The target was murein peptide amidase A from Vampirovibrio.

Target sequence: MAMKPSLSQNANTIPLPVGQSVEQRPIELYVFGDTPDNQIDTLILGVFHGDEPIAGDVCYKLIEHLKIHSTKHSVGIVPVLNPDGLAKEQRQNANMVDLNRNYPTKDWKEADKDTIYYSGRAAASEPETQVVINLMELHQPKKIITVHAPYKVINYDGPALSLAQSMAAHSGYLVTEDIGYATLGSFGTYAGKERNIPVITLELPEDEPLEAVWKDNQQALIAAIEFQG

Starting nanobody, numbered sequentially along the chain: QVQLQESGGGLVQAGGSLRLSCAASGQTFRIYIMGWFRQAPGKEREFVALILLREGGTYYADSVQGRFTISRDNAETTVYLQMNSLKPEDTAVYYCAAKGGPPSTIPEDYDYWGQGTQVTVSS

Modelled complex:
């Protein structure tokens, strides 16, 4: 019987390995706040796409902030979901799969292998996708923030309009429900539309320095962590 | 700077088809959105279609939905507008436009523009 990782054993400054990428790089979870019954109220996921490193950078800024400024609100942060893609500056994972097309949505189908949007040989085929699904099963998040680039918007799926507006009140980013994203196999469809979990896709600009992007989003991310509905 | 060059306009009978192209050159790494606008004589420039260059998502004005398709080549330097079932009301100068930042259907939000290509649909 495999032991479940314990959130109480993970100090706020030490990441918990929660899986491995295709090339066996660790995928790491940072946990802050009170986690009764192993629940993580807010799950934050960075770097689905390896050519969007700003998403990971902002996740690490938030991690460093929470090491200094404690919170009672439970939050889990996976700053880099696609470490193989990040190492190569590549959108896709090491199997050339777009991780935001690999989720087992009702509408999932195998896409053309020659596109940058290849959806995998099967739904949930990628180890990086399986990590997120397992985290959702184990920790039952009440809301999920995914961090992407480059469109400088707060997009939402599921019952997340109020959450998105709370964030936008601090960052000033445009709130959108649909900016034309492909929905086949997307995380927003899987978690937001099909499972009714509030999901934010936070799109960061790539033409601004990290410190400015962090300044614009620091209070928005704290507001998201503290958001109760 | 980014330069945009349209091509593919012309005269076509109602019900016919045309394909417009827009080639982008220069510092294209700064643009994430390309789109098409059109302007008929005496009218304001209006949104037609856009494509998100990173994600591939597309958005269309209601008046062209189902008849027009925006797409791009694999090298991401050229965007196309396939126009099917053309109507006399589609007669206009078609402009390619590009921007970074959030998507928009408002012409004033776009940073770069082509010089336009004429499309004329005869009855």
């Amino acid at each position: 019987m495999a032991m479940k990782p314990s959130l109480s054993q993970n100090a706020n400054t030490i990441p918990l390995p929660v899986g491995q990428s295709v090339e066996q790089r660790p995928i790491e979870l940072y946990v802050f706040g009170d986690t009764p019954d192993n629940q993580i109220d807010t799950l934050i996921l960075g770097v689905f796409h390896g050519d969007e490193p700003i998403a990971g950078d902002v996740c690490y800024k938030l991690i460093e902030h929470l090491k200094i400024h404690s919170t009672k609100h439970s939050v889990g942060i996976v700053p880099v979901l696609n470490p193989d893609g990040l190492a190569k500056e590549q959108r896709q994972n090491a199997n050339m799969v777009d991780l935001n097309r690999n989720y087992p949505t009702k509408d999932w189908k195998e896409a053309d292998k020659d596109t940058i949007y290849y959806s995998g040989r099967a739904a949930a085929s990628e180890p990086e996708t399986q990590v997120v699904i397992n985290l959702m099963e184990l920790h039952q998040p009440k809301k999920i923030i995914t961090v992407h680039a480059p469109y400088k918007v707060i997009n939402y799926d599921g019952p997340a309009l109020s959450l998105a507006q709370s964030m936008a009140a601090h960052s000033g980013y445009l709130v959108t429900e649909d900016i034309g994203y492909a929905t086949l196999g997307s995380f927003g469809t899987y978690a937001g539309k099909e499972r009714n979990i509030p999901v934010i896709t936070l799109e960061l600009p790539e033409d601004e320095p990290l410190e400015a992007v962090w300044k614009d989003n620091q209070q928005a991310l704290i507001a998201a962590i503290e958001f109760q509905g | 700077q980014v330069q945009l060059q349209e091509s593919g306009g012309g005269l076509v009978q109602a019900g016919g088809s045309l394909r417009l192209s827009c080639a982008a050159s220069g510092q294209t790494f700064r643009i994430y959105i390309m789109g098409w606008f059109r302007q008929a004589p005496g009218k304001e420039r209006e949104f037609v279609a856009l494509i998100l260059l990173r994600e591939g998502g597309t958005y269309y004005a209601d008046s062209v939905q189902g008849r027009f398709t925006i797409s791009r080549d694999n090298a991401e330097t050229t965007v196309y507008l396939q126009m099917n079932s053309l109507k006399p009301e589609d007669t206009a100068v078609y402009y390619c436009a590009a921007k970074g930042g959030p998507p928009s259907t408002i012409p004033e939000d776009y940073d770069y523009w082509g010089q336009g290509t004429q499309v004329t649909v005869s009855s």

All structures and binding effects described here were computed, and would need checking by experiment.

## Trial 1: position 52

The first replacement was isoleucine in place of the binder's Leu52, a CDR2 residue that lay against target Tyr151, Ile179 and Tyr181. Predicted affinity increased, and Ile52 was carried forward.

The isoleucine only grazed target Tyr117 and Tyr151, but the nanobody shifted. Its Ile33 and Arg54 lost contact with target Tyr151, while its Arg30 gained salt bridges to target Asp207 and Glu208, despite approaching the like-charged Lys152. Isoleucine branches closer to the backbone than leucine, and the benefit probably came from how that shape reseated the binder.

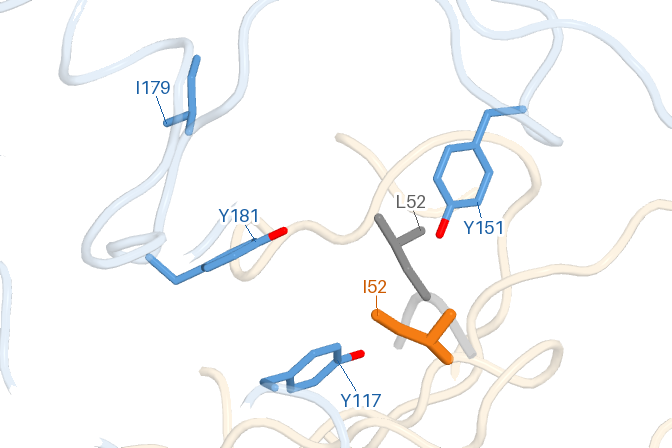
Isoleucine (orange) in place of Leu52 (gray), with target Tyr117, Tyr151, Ile179 and Tyr181 in blue. Only one of the repeated predictions is pictured each time, with dashes for its possible hydrogen bonds; the text follows the consensus of the predictions, so the two can differ.

## Trial 2: positions 29 and 52

Arginine in place of Phe29 in CDR1 came with tryptophan in place of Ile52. The phenylalanine had brushed target Asp207, and the isoleucine target Tyr117 and Tyr151. The pair scored far below the best design so far. The model could not place this variant reliably, leaving no contacts to interpret. Tryptophan may have been too bulky, but either replacement could have been responsible.

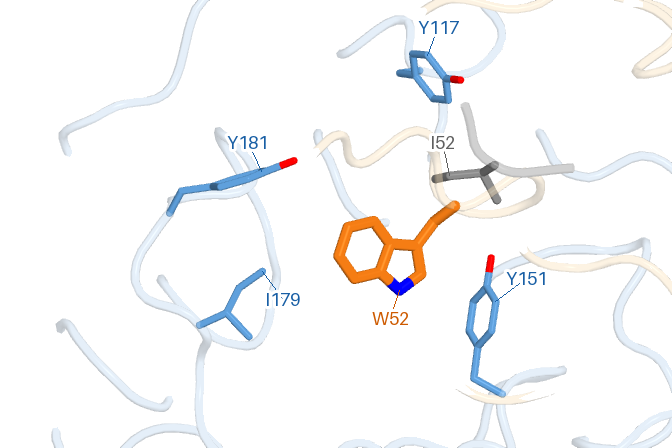
Tryptophan in place of Ile52, with target Tyr117, Tyr151, Ile179 and Tyr181.

## Trial 3: positions 52 and 58

CDR2 received arginine in place of Ile52 and aspartate in place of Thr58. Both old residues had lightly touched target Tyr117, and Ile52 also Tyr151. By the model, this variant was much less likely to bind. No dependable pose emerged. Charges are costly to remove from water, which might have mattered beside these aromatic rings.

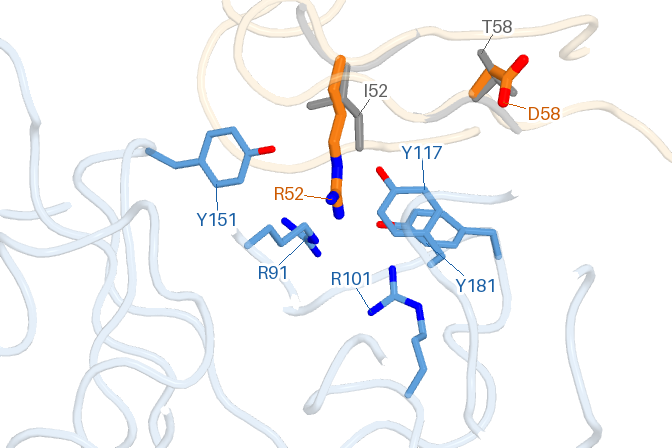
Arginine in place of Ile52 and aspartate in place of Thr58, overlaid on the earlier pose near target Arg91, Arg101, Tyr117, Tyr151 and Tyr181.

## Trial 4: positions 32 and 57

Next came glutamine in place of Tyr32 and isoleucine in place of Gly57. The CDR1 tyrosine had rested on target Pro150 and Tyr151, while the CDR2 glycine skimmed target Ile116 and Tyr117. Predicted affinity decreased sharply. The binder adopted another pose, with Gln32 making no lasting contact and Ile57 against target Asn155 and Asp178. Lost aromatic packing, added bulk in CDR2, or both could have displaced it.

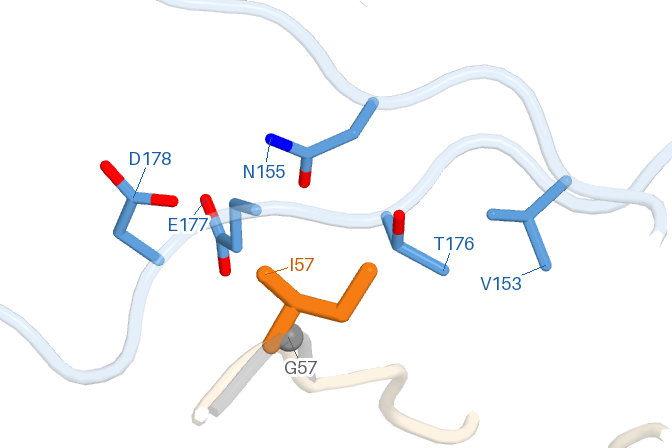
Isoleucine in place of Gly57, with the old binder overlaid on the new pose near target Val153, Asn155 and Asp178.

## Trial 5: positions 52 and 101

Leucine returned in place of Ile52, alongside alanine in place of Gly101 in CDR3. Both outgoing residues had grazed target Tyr151, and Ile52 also Tyr117. The combination was predicted to be harmful.

Both new side chains packed against target Tyr151, and leucine also reached Ile179. However, the binder shifted. Although its Arg54 gained backbone hydrogen bonds, its Arg30 lost the salt bridges and its Glu55 approached the like-charged target Glu52. This resembled trial 1 in reverse, so leucine may have accounted for much of the loss.

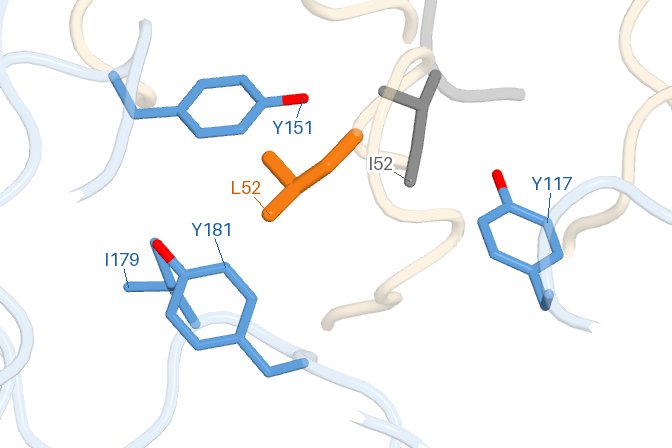
Leucine in place of Ile52, with target Tyr117, Tyr151, Ile179 and Tyr181.

## Trial 6: position 57

The only replacement was leucine in place of Gly57, which had sat just within reach of target Ile116 and Tyr117. It scored below the best design so far. Leucine settled against target Tyr117, but binder Arg54 and Thr105 lost their packing with target Pro150 and Gly180, respectively, and binder Glu55 neared target Glu52. Together with trial 4, this suggested that bulk here disturbed the wider interface.

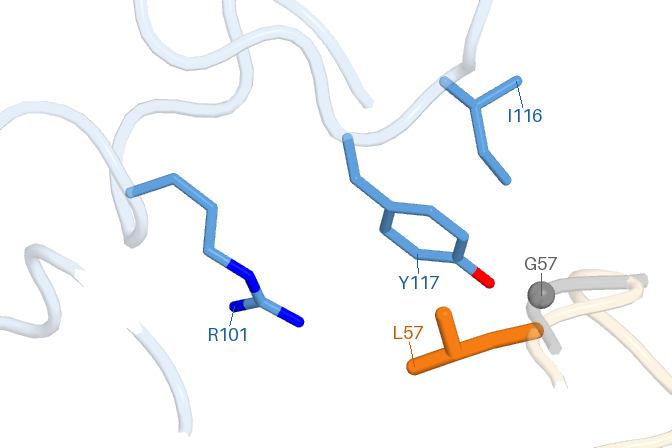
Leucine in place of Gly57, with target Arg101, Ile116 and Tyr117.

## Trial 7: positions 55 and 102

This trial put valine in place of Glu55 and serine in place of Pro102. On the target, the glutamate had formed a salt bridge with Arg91, packed against Ile116 and hydrogen-bonded to Tyr117, while the CDR3 proline lay on Tyr151 and Val153. A large decrease in predicted affinity followed, and the pose was uncertain. Valine cannot make a salt bridge and serine lacks proline's rigid, nonpolar ring, so either loss was a plausible cause.

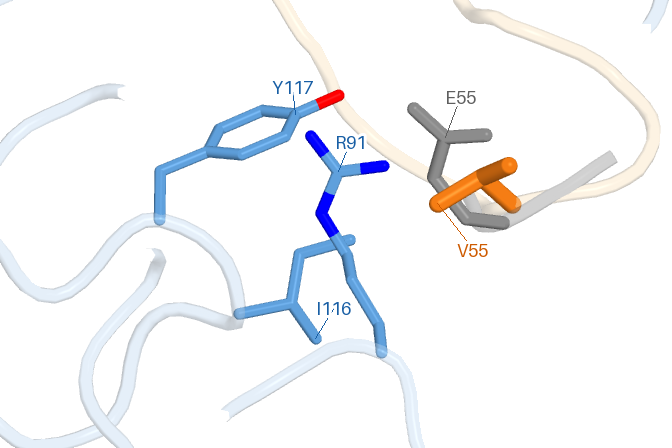
Valine in place of Glu55, overlaid on the earlier pose beside target Arg91, Ile116 and Tyr117.

## Trial 8: positions 30 and 52

Glutamine in place of Arg30 was paired with leucine in place of Ile52. The arginine had bridged to target Asp207 and Glu208 near Lys152, and the isoleucine had brushed target Tyr117 and Tyr151. The model rated the variant less likely to bind.

Gln30 found no stable partner, while Leu52 met target Tyr151 and Ile179 in a shifted pose. Binder Arg54 gave up its bonds to target Asp51 and gained backbone hydrogen bonds with Tyr117 and Tyr151. Removing the positive charge may have hurt, but leucine alone had already scored below isoleucine.

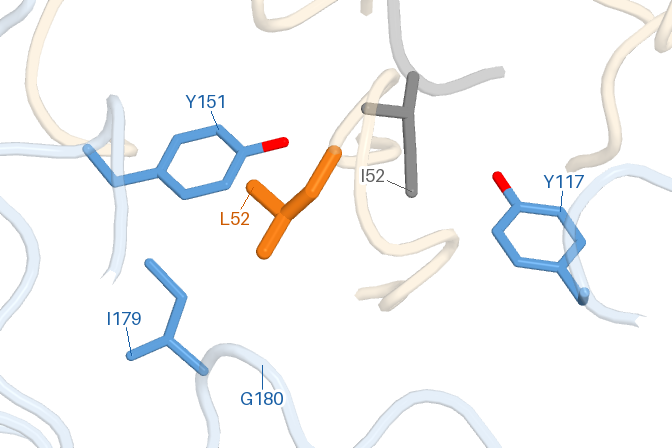
Leucine in place of Ile52, with target Tyr117, Tyr151, Ile179 and Gly180.

## Trial 9: positions 104 and 106

CDR3 took lysine in place of Ser104 and phenylalanine in place of Ile106. The serine had skimmed target Ile179, and the isoleucine had packed against it. Together the replacements were predicted to be very harmful. Without a trustworthy pose, the contacts offered no explanation, although two larger side chains might have crowded the loop.

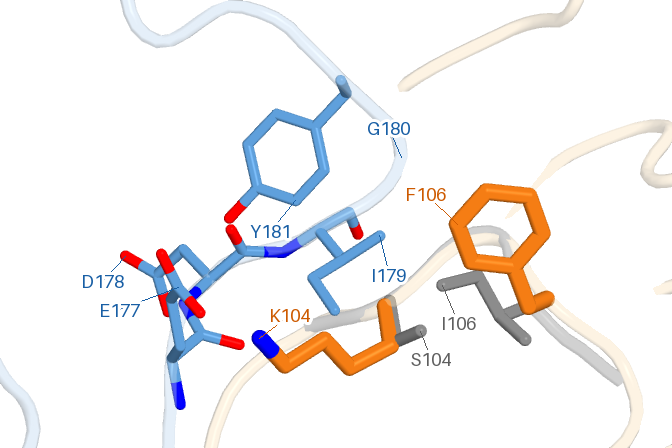
Lysine in place of Ser104 and phenylalanine in place of Ile106, overlaid on the earlier pose along target Glu177 to Tyr181.

## Trial 10: positions 59 and 103

Serine in place of Tyr59 in CDR2 accompanied valine in place of Pro103 in CDR3. Both original rings had leaned on target Tyr181, and the proline also on Tyr151. This variant scored far below the best design so far and could not be positioned with confidence. It probably lost packing around the target tyrosines or stiffness in CDR3.

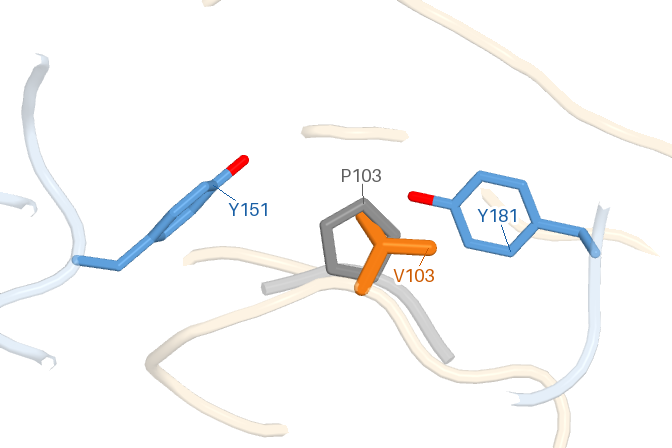
Valine in place of Pro103, overlaid on the earlier pose beside target Tyr151 and Tyr181.

## Trial 11: position 104

Glycine went in place of Ser104, which had made only glancing contact with target Ile179. Predicted affinity decreased. The glycine lightly touched target Ile179 and Tyr181, while over in CDR1, Arg30 lost its salt bridges to target Asp207 and Glu208. A more flexible CDR3 may have held the binder less firmly in position.

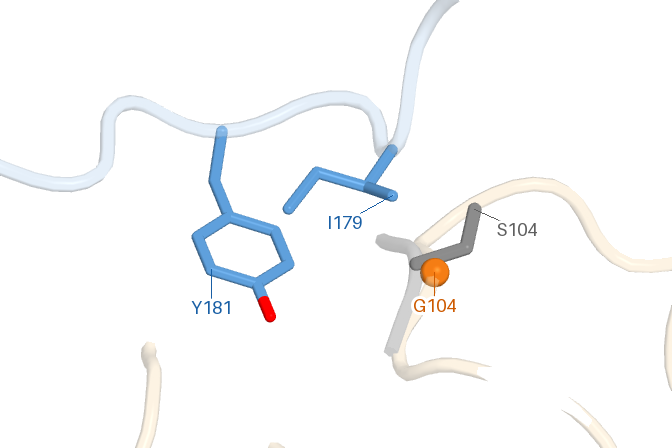
Glycine in place of Ser104, with target Ile179 and Tyr181.

## Trial 12: position 58

Serine in place of Thr58 removed a methyl group from a residue that just reached target Tyr117. The design became much less likely to bind, by the model. Serine made no persistent contact, and binder Glu55 lost its hydrogen bond to target Tyr117. Threonine may have supported the shape of CDR2, but the contacts did not fully explain so large an effect.

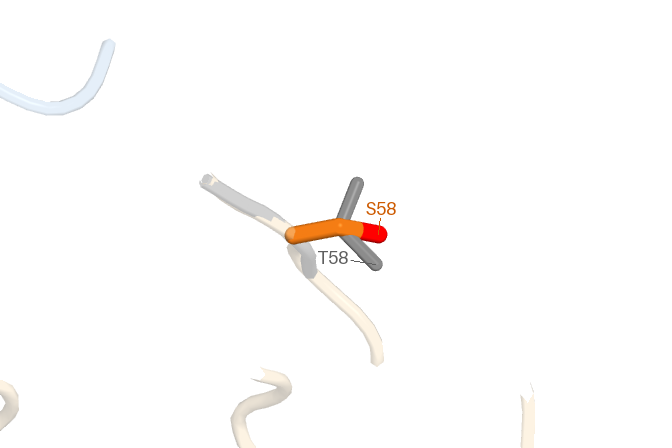
Serine in place of Thr58, with the old binder overlaid on the new pose and no target residue close enough to draw.

## Trial 13: positions 100 and 106

Arginine in place of Gly100 was combined with tryptophan in place of Ile106, both in CDR3. The glycine had lacked a regular target partner, and the isoleucine had rested on target Ile179. The pair scored above the best design so far, and both replacements were kept alongside Ile52.

Arg100 lay against target Lys152 and formed a salt bridge with Asp207, while Trp106 covered target Ile179 and Gly180. The added charge pair and the broader packing surface could each have helped, but neither was tested alone.

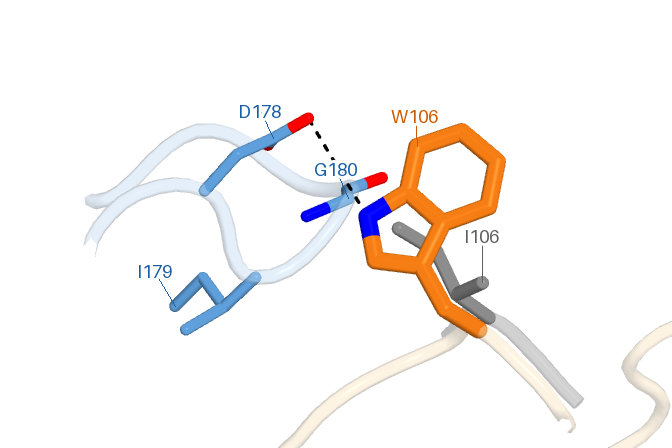
Tryptophan in place of Ile106, with target Asp178, Ile179 and Gly180.

## Trial 14: position 101

The updated design received alanine in place of Gly101, which had grazed target Tyr151 and Val153. This was predicted to be strongly harmful. Alanine packed against target Tyr151, but binder Arg30 lost its bridge to target Asp207, and binder Pro102 came away from target Val153. Even a methyl group may have been enough to push the loop out of position.

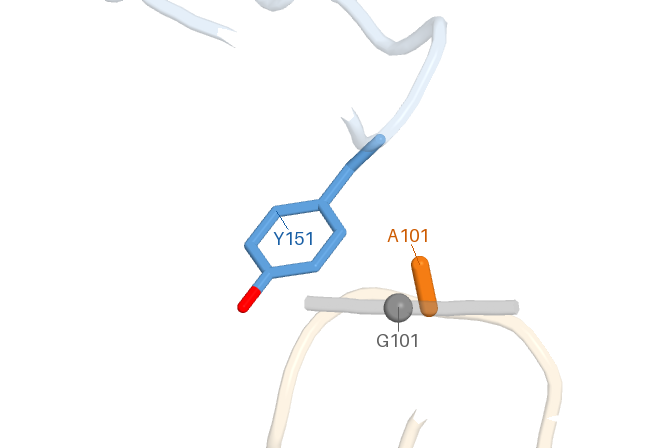
Alanine in place of Gly101, beside target Tyr151.

## Trial 15: position 101

Tyrosine in place of Gly101 put an aromatic ring where glycine had skimmed target Tyr151 and Val153. Predicted affinity decreased greatly relative to the best design so far. The ring contacted target Tyr151, Val153 and Thr176, but in a different binding pose. As with alanine, the likely reason was that the loop needed glycine's small size or backbone freedom.

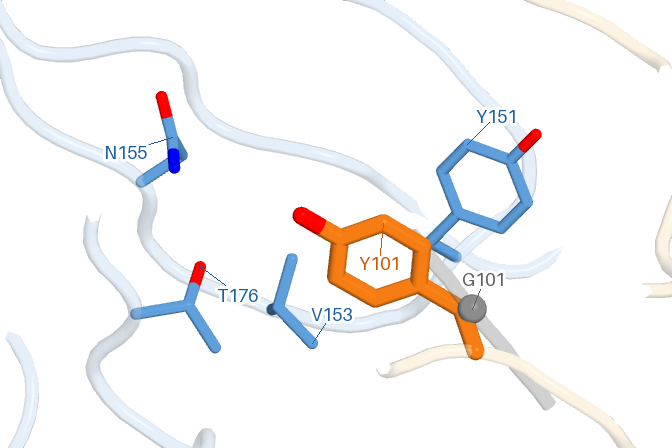
Tyrosine in place of Gly101, with target Tyr151, Val153, Asn155 and Thr176.

## The resulting design

The best design overall came from trial 13 and carried Ile52, Arg100 and Trp106. It scored far above the starting nanobody, and its interface was predicted with confidence.

Final sequence: QVQLQESGGGLVQAGGSLRLSCAASGQTFRIYIMGWFRQAPGKEREFVALIILREGGTYYADSVQGRFTISRDNAETTVYLQMNSLKPEDTAVYYCAAKRGPPSTWPEDYDYWGQGTQVTVSS

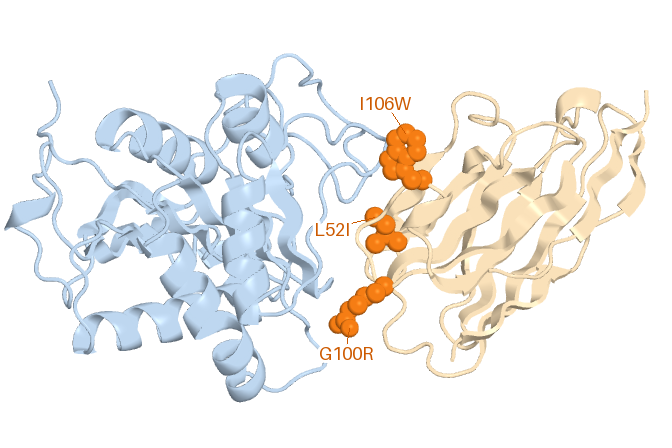
The final complex, with the target pale blue, the binder pale orange and the side chains that differ from the start as orange spheres.

## What the predictions favored

The predictions favored complementary charges on the target's loops. Binder Arg30 and Arg100 paired with target Asp207, binder Arg54 with target Asp51 and Glu206, and binder Glu55 with target Arg91.

Around the target's Pro150, Tyr151, Val153 and Tyr181, they favored aromatic and nonpolar side chains, supplied by binder Tyr32, Ile33, Tyr59, Pro102 and Pro103. Target Ile179 and Gly180 took backbone hydrogen bonds from binder Thr105 and a broad ring from Trp106. Several of these preferences rested only on modelled contacts or paired replacements.

Binder positions with little direct contact mattered too. The model preferred isoleucine at 52, glycine at 57 and 101, threonine at 58 and serine at 104. It disfavored filling those glycine positions or trimming the threonine and serine, and extra local packing did not raise predicted affinity when it came at the expense of the salt bridges around target Asp207.